A binder at this site must cover exposed hydrophobic side chains while accommodating the charged groups around them, which are costly to remove from water without a partner. The target was a response regulator transcription factor from Actinomycetota, possibly a single domain of it, and the binder was a nanobody.

Target sequence: MRKRVVAYVPELIDRSKVAAAAEVTFVSNPAELASVDADLVVVDLSRPGVVDVLPQIRARTIGFGRHTQRDILDAARAAGCDEVLVRSDFFPRIRELLS

Starting nanobody: QVQLQESGGGLVQAGGSLRLSCAASGSLSGFNALGWYRQAPGKEREQVAGILGGGALDYADSVKGRFTISRDNDTVYLQMNSLKPEDTAVYYCAAIKISSVIIGDVSIYWGQGTQVTVSS

All structures and effects on binding were computed, not measured.

In the starting model, nanobody framework residues Y37, Q47 and W110 met the target's E11–I13 stretch, and E44 formed a salt bridge with target R66. The binder's CDR loops added contacts around target L12, I13, R15, S16 and A20.

## Variant 1

A33D in CDR1 with I96V in CDR3 ranked far better than the starting design. Where alanine had touched only target L12, aspartate also formed a salt bridge with target R15. The smaller V96 kept its contact with target L12 but lost I13. Charge pairing plausibly helped in this setting, although neither mutation was tested alone. Both were carried forward, making this the parent sequence.

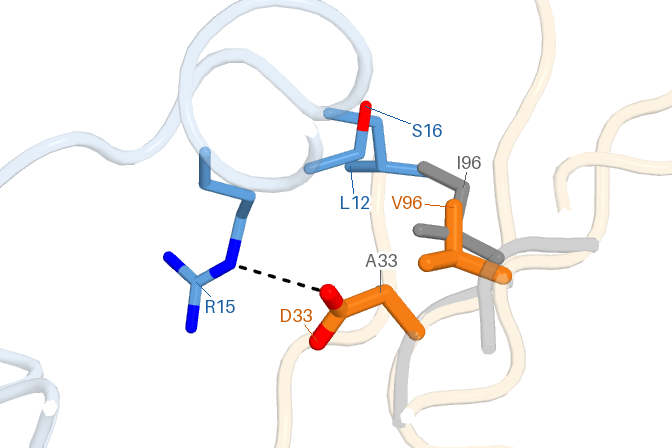
A33D and I96V beside target L12, R15 and S16, with the old binder laid onto the new pose, old side chains in gray, new ones in orange and target residues in blue. These views use one predicted model apiece and draw its polar contacts as dashes; the text counts only contacts that most of the models share.

## Variant 2

The combination of D33E, G53L and D58R scored far below the parent sequence and was dropped. Its pose could not be modelled reliably. In the parent, CDR2 residue D58 had paired with target R47, so an arginine there may have replaced attraction with repulsion. The larger side chains at 33 and 53 could also have contributed.

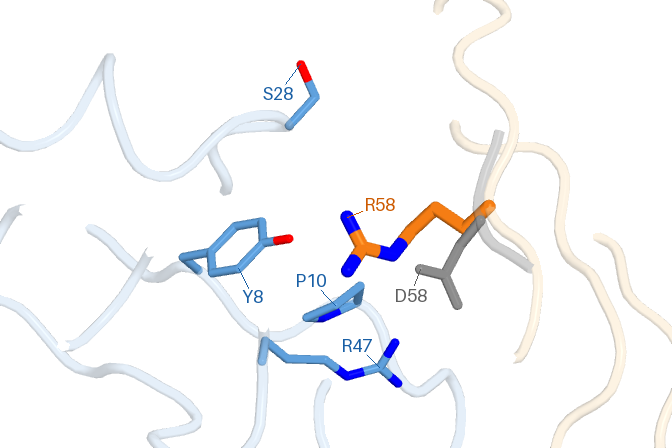
D58R near target Y8, P10, S28 and R47, with the variant laid onto the earlier pose.

## Variant 3

With D33N and D58T, predicted binding was greatly reduced. N33 hydrogen-bonded to target S16 and the L12 backbone but gave up the salt bridge to R15. T58 lost the bridge to target R47 and only grazed P10. The new hydrogen bonds apparently could not make up for neutralizing both acids, and the parent sequence stood.

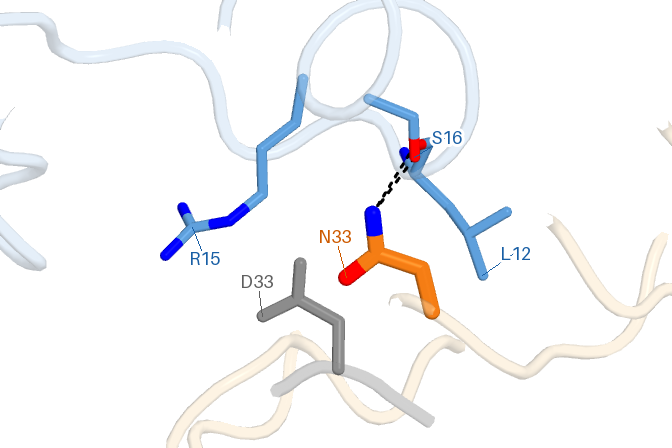
D33N with target L12, R15 and S16.

## Variant 4

L34P plus D58N ranked far worse and was not kept. Binder position 34 stayed at the fringe of target L12, while N58 made a hydrogen bond to target R47 in place of the salt bridge. Binder D33, though unchanged, also lost its bridge to target R15. Proline may have distorted the neighbouring backbone, compounding the loss of charge at 58.

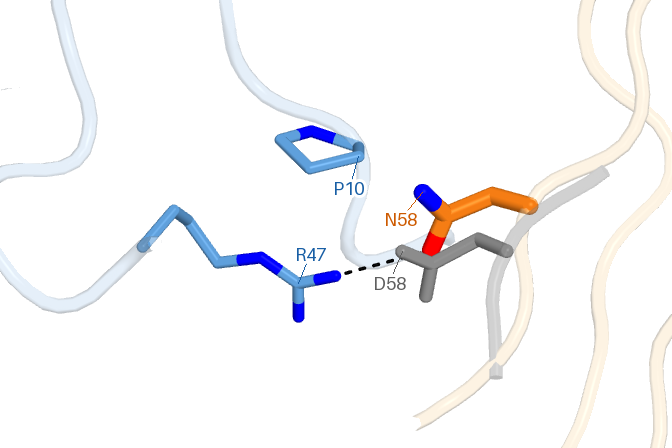
D58N with target P10 and R47.

## Variant 5

The variant carrying D33A and L52F was expected to be a weaker binder, so the parent sequence remained. Alanine still touched target L12 but could not pair with R15. In CDR2, F52 lay against target L12 and R15, where leucine had met P10 and R15. The lost salt bridge was a possible cause, though the bulkier ring could not be excluded.

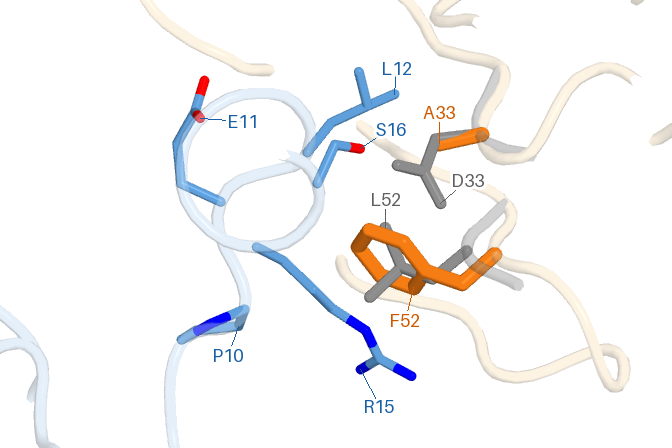
D33A and L52F near target P10, L12 and R15, with the old binder laid onto the new pose.

## Variant 6

Together, G53S, V96L and I108L were predicted to boost binding. Serine supplied a hydrogen bond to target R15, which glycine had scarcely reached. L96 extended beyond target L12 to R15 and S16, while L108 kept target I13 and let go of S16. Fuller coverage around the target arginine may explain the gain. All three mutations entered the parent sequence.

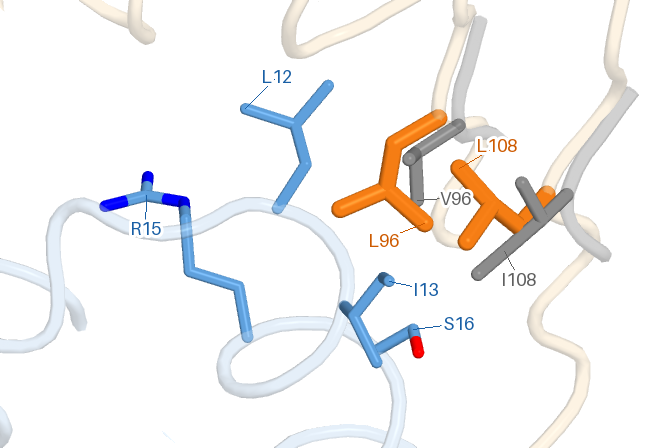
V96L and I108L with target L12, I13, R15 and S16.

## Variant 7

S53A and L108I left predicted binding essentially unchanged and were not adopted. A53 lost the hydrogen bond to target R15, and I108 contacted target L12 instead of I13. Neither the hydroxyl nor that particular leucine seemed essential here, which hinted, without proving it, that V96L had mattered in the preceding gain.

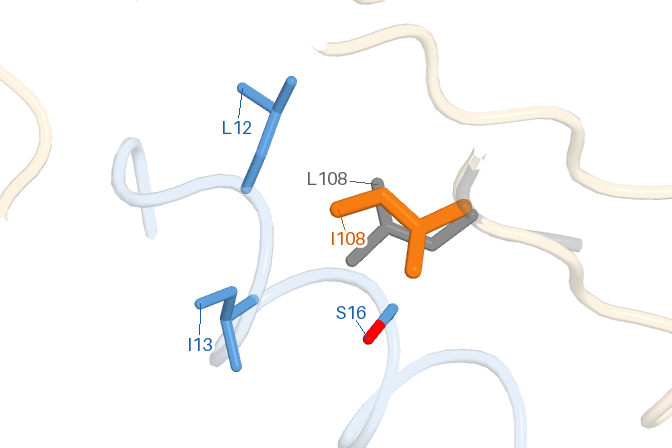
L108I with target L12, I13 and S16.

## Variant 8

L34Y with L52F ranked about level with the parent sequence, which was retained. Y34, like leucine, hardly reached target L12. F52 added target L12 to its contacts with P10 and R15, but binder D33 and L96 lost touch with that leucine, and S53 lost its hydrogen bond. The ring appeared to redistribute contacts without a net benefit.

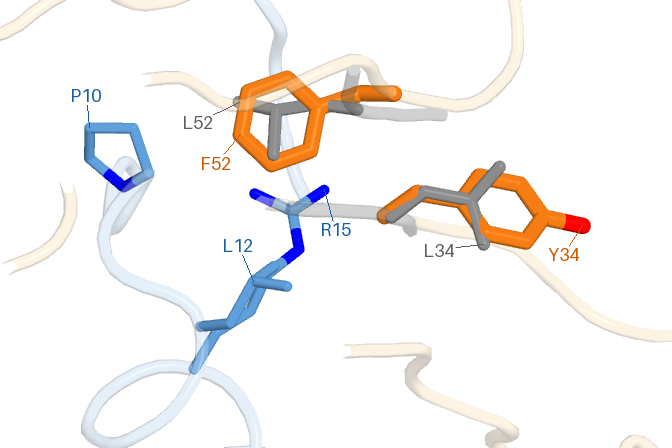
L34Y and L52F with target P10, L12 and R15.

## Variant 9

A56H and V106L were predicted to diminish binding and were discarded. H56 kept alanine's contact with target S28 and added a hydrogen bond to its backbone. L106 covered target S16, A19 and A20, just as valine had. The contacts did not explain the decline.

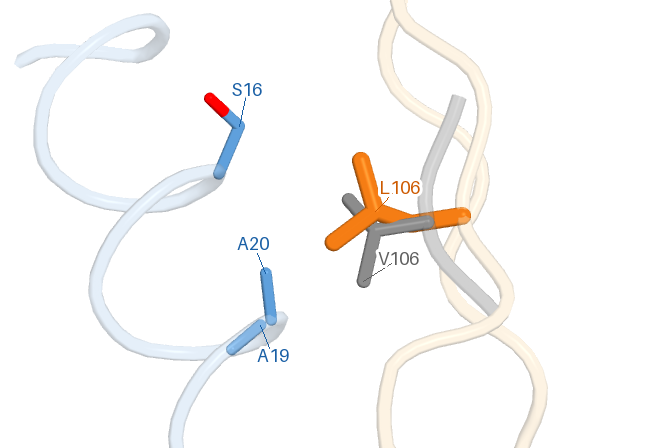
V106L with target S16, A19 and A20.

## Variant 10

Predicted binding held steady with L52V and V106I, and neither was carried forward. V52 still rested against target P10 and R15, and I106 against target S16, A19 and A20. Both positions seemed to tolerate these modest changes in aliphatic size.

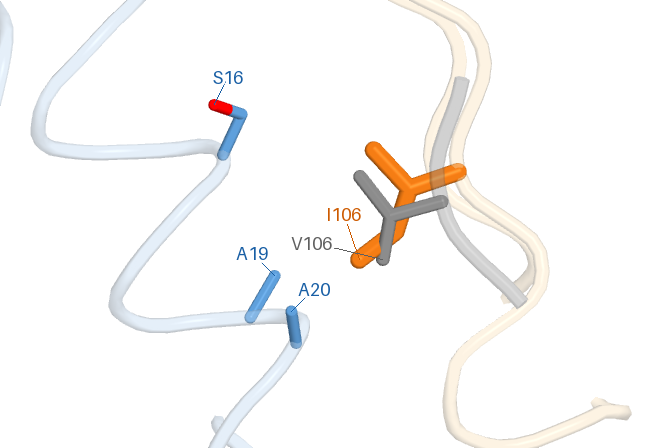
V106I with target S16, A19 and A20.

## Variant 11

The CDR1 pair L34D and G35E scored far below the parent sequence and was rejected. Position 34 remained peripheral. Unlike glycine, E35 lay firmly against target L12 and hydrogen-bonded to its backbone, but it also brought a negative charge close to target E11. Binder Q47 lost its hydrogen bonds to the target backbone at P10 and L12. Repulsion and crowding probably outweighed the added contact.

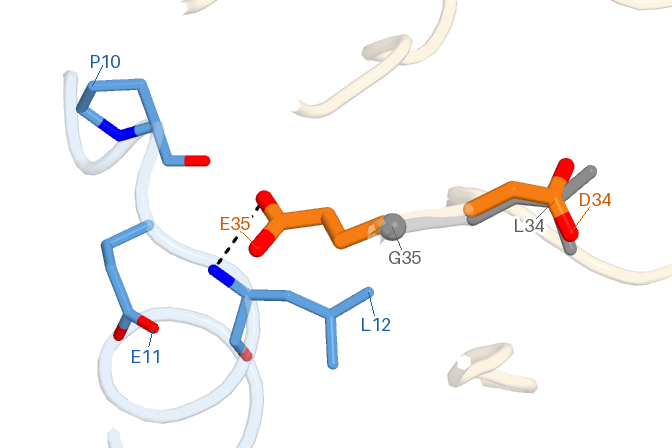
L34D and G35E with target P10, E11 and L12.

## Variant 12

L34S and G104I made no appreciable difference to the ranking and were set aside. S34 stayed marginal to the interface. In CDR3, I104 settled against target A20 and A22, where glycine had only brushed A19 and A20. That gain may have been offset as binder D33 and L96 lost contact with target L12.

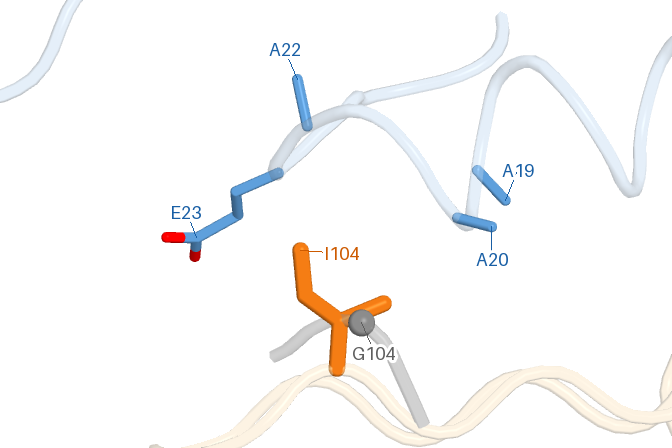
G104I with target A19, A20, A22 and E23.

## Variant 13

A variant with A56S, K97R and I103P was expected to bind about as well as the parent sequence, which stayed in place. S56 loosened the contact with target S28, and position 97 had no persistent partner before or after. P103 gave up isoleucine's contacts with target R2 and E23, suggesting that these contributed little.

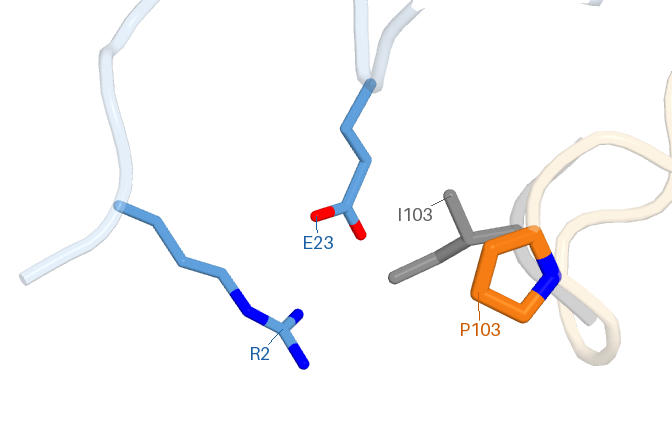
I103P with target R2 and E23.

## Variant 14

S53R with I103L scored on a par with the parent sequence and was not taken forward. R53 lost serine's hydrogen bond and merely skirted target R15 and S28, while L103 preserved the contacts with target R2 and E23. As with S53A, the hydrogen bond looked dispensable in this background.

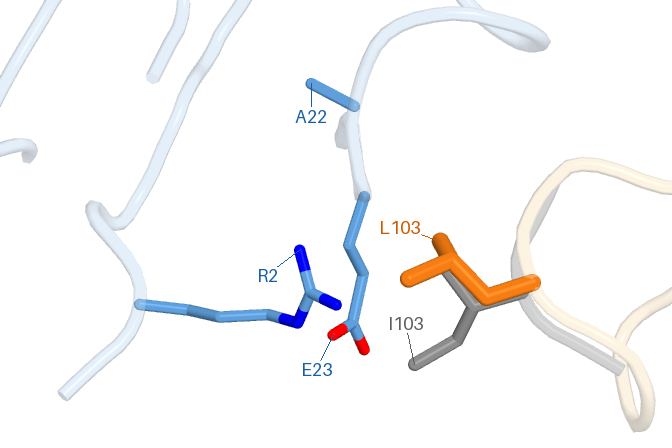
I103L with target R2, A22 and E23.

## Variant 15

With D33G and A56L, predicted binding was improved, and both joined the parent sequence. L56 spread across target Y8, P10 and S28, whereas alanine had reached only S28. G33 surrendered the salt bridge to target R15, but binder N32 now hydrogen-bonded to that arginine, and binder L52 gained contact with target L12. The salt bridge was therefore replaceable. Burying the target's tyrosine and proline rings may have paid for its loss, or glycine may have let CDR1 settle differently; the two effects were not separated.

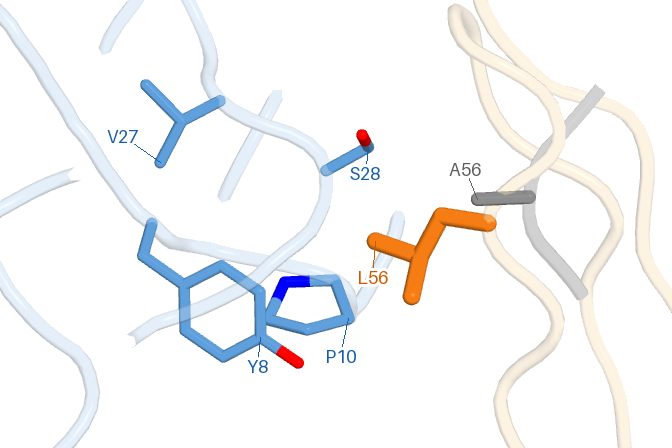
A56L with target Y8, P10, V27 and S28.

## Variant 16

S53G and G104E ranked far worse than the new parent sequence and were dropped. G53 lost the hydrogen bond to target R15, and E104 found no stable partner where glycine had bordered target A19 and A20. Elsewhere, binder E44 lost its salt bridge to target R66, Q47 its bond to the target P10 backbone, and L56 its contact with target Y8. An acid beside nonpolar alanines, a more flexible CDR2, or both may have unsettled the interface.

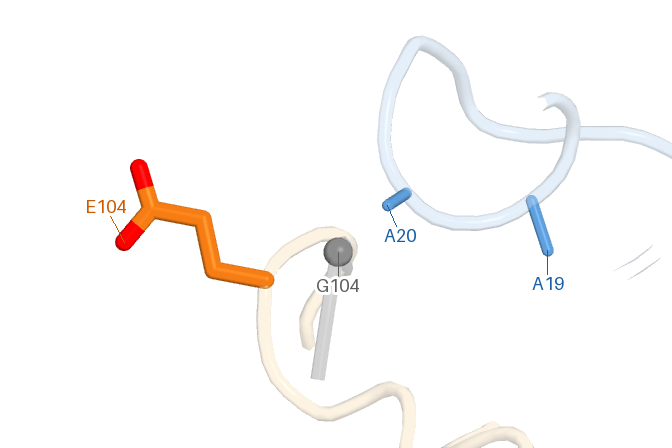
G104E with target A19 and A20.

## Variant 17

L52E plus G104D was predicted to diminish binding sharply, leaving the parent sequence as it was. E52 gained a salt bridge to target R15 and a hydrogen bond to S28, but abandoned P10 and L12. Binder L56 also came away from target Y8 and P10, and D104 made only glancing contacts around target A19–A22. The new charge pair seemed a poor exchange for hydrophobic coverage, though the acid at 104 may have shared the blame.

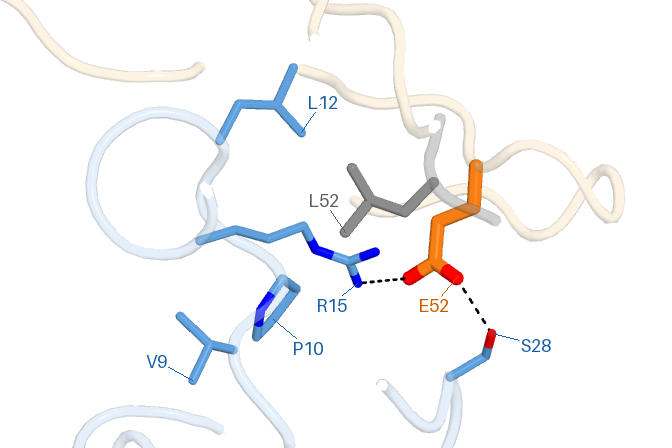
L52E with target P10, L12, R15 and S28.

## Variant 18

Combining G33L, G35N and I103V gave a variant expected to be a much weaker binder, and it was not kept. L33 pressed against target L12 and I13, N35 made little contact, and V103 traded target E23 for a backbone hydrogen bond to target R95. The pose shifted, separating binder N32 from target R15 and binder Y37 from target L12. Filling the space left by the glycines may have displaced the nanobody.

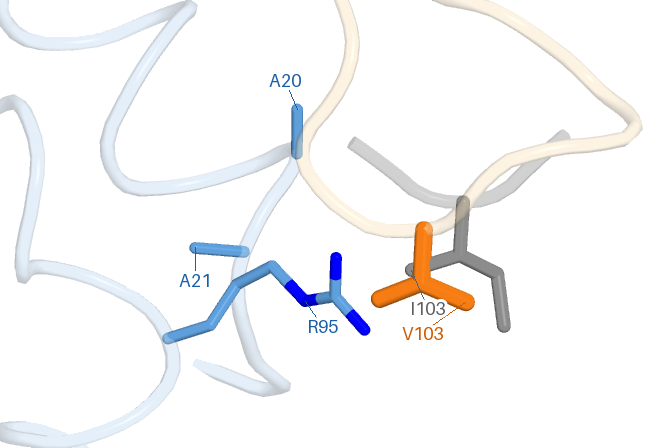
I103V near target A20, A21 and R95, with the old binder laid onto the new pose.

## Variant 19

G54W with G104N scored far below the parent sequence and was discarded. W54 engaged target S28 no more than glycine had, while N104 gained contact with target A20 and a hydrogen bond to the A22 backbone. Binder E44, Q47 and L56 suffered the same losses as in variant 16. A polar residue at 104 was a common thread, but it was never tested alone.

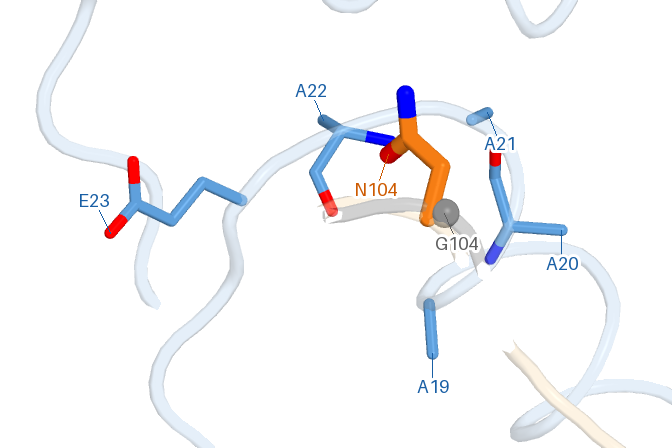
G104N with target A19 through E23.

## The resulting design

Variant 15 was the best design overall, ranking far better than the start with a confidently predicted interface. Its net mutations were A33G, G53S, A56L, I96L and I108L.

Final nanobody: QVQLQESGGGLVQAGGSLRLSCAASGSLSGFNGLGWYRQAPGKEREQVAGILSGGLLDYADSVKGRFTISRDNDTVYLQMNSLKPEDTAVYYCAALKISSVIIGDVSLYWGQGTQVTVSS

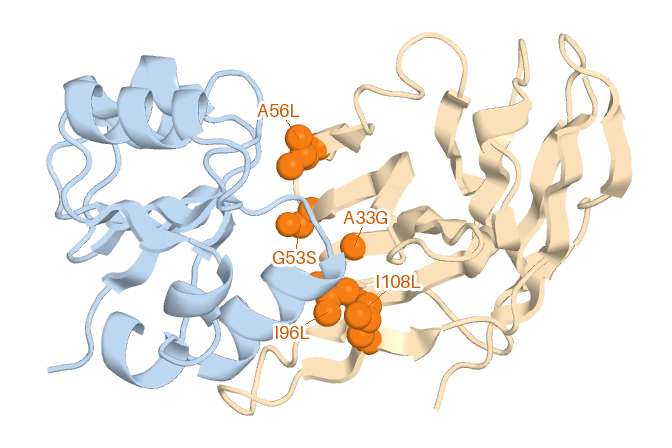
The final complex, with the target in pale blue, the binder in pale orange and side chains that differ from the start as orange spheres.

The predictions favored a hydrophobic cover over target Y8, P10, L12 and I13, supplied by binder L52, L56, L96 and L108 alongside framework Y37 and W110. Aliphatic I98 and V106 extended it along the target helix toward A19 and A20. Binder Y37 and Q47 hydrogen-bonded to the target backbone, and acids at binder 44 and 58 paired with target R66 and R47. Every variant that replaced D58 ranked far worse, though each carried other mutations too. Target R15 was served either by binder D33 or, in the design with G33 and L56, by hydrogen bonds from N32 and S53.

The predictions also favored keeping glycine at binder 35, a compact residue at 33, and glycine or a nonpolar side chain at 104, while 103 tolerated some variety. Judging from combined mutations, the things to avoid were an acid near target E11, a positive charge facing target R47, proline at binder 34, bulk at 54, and a charge at 52 gained at the expense of hydrophobic contact.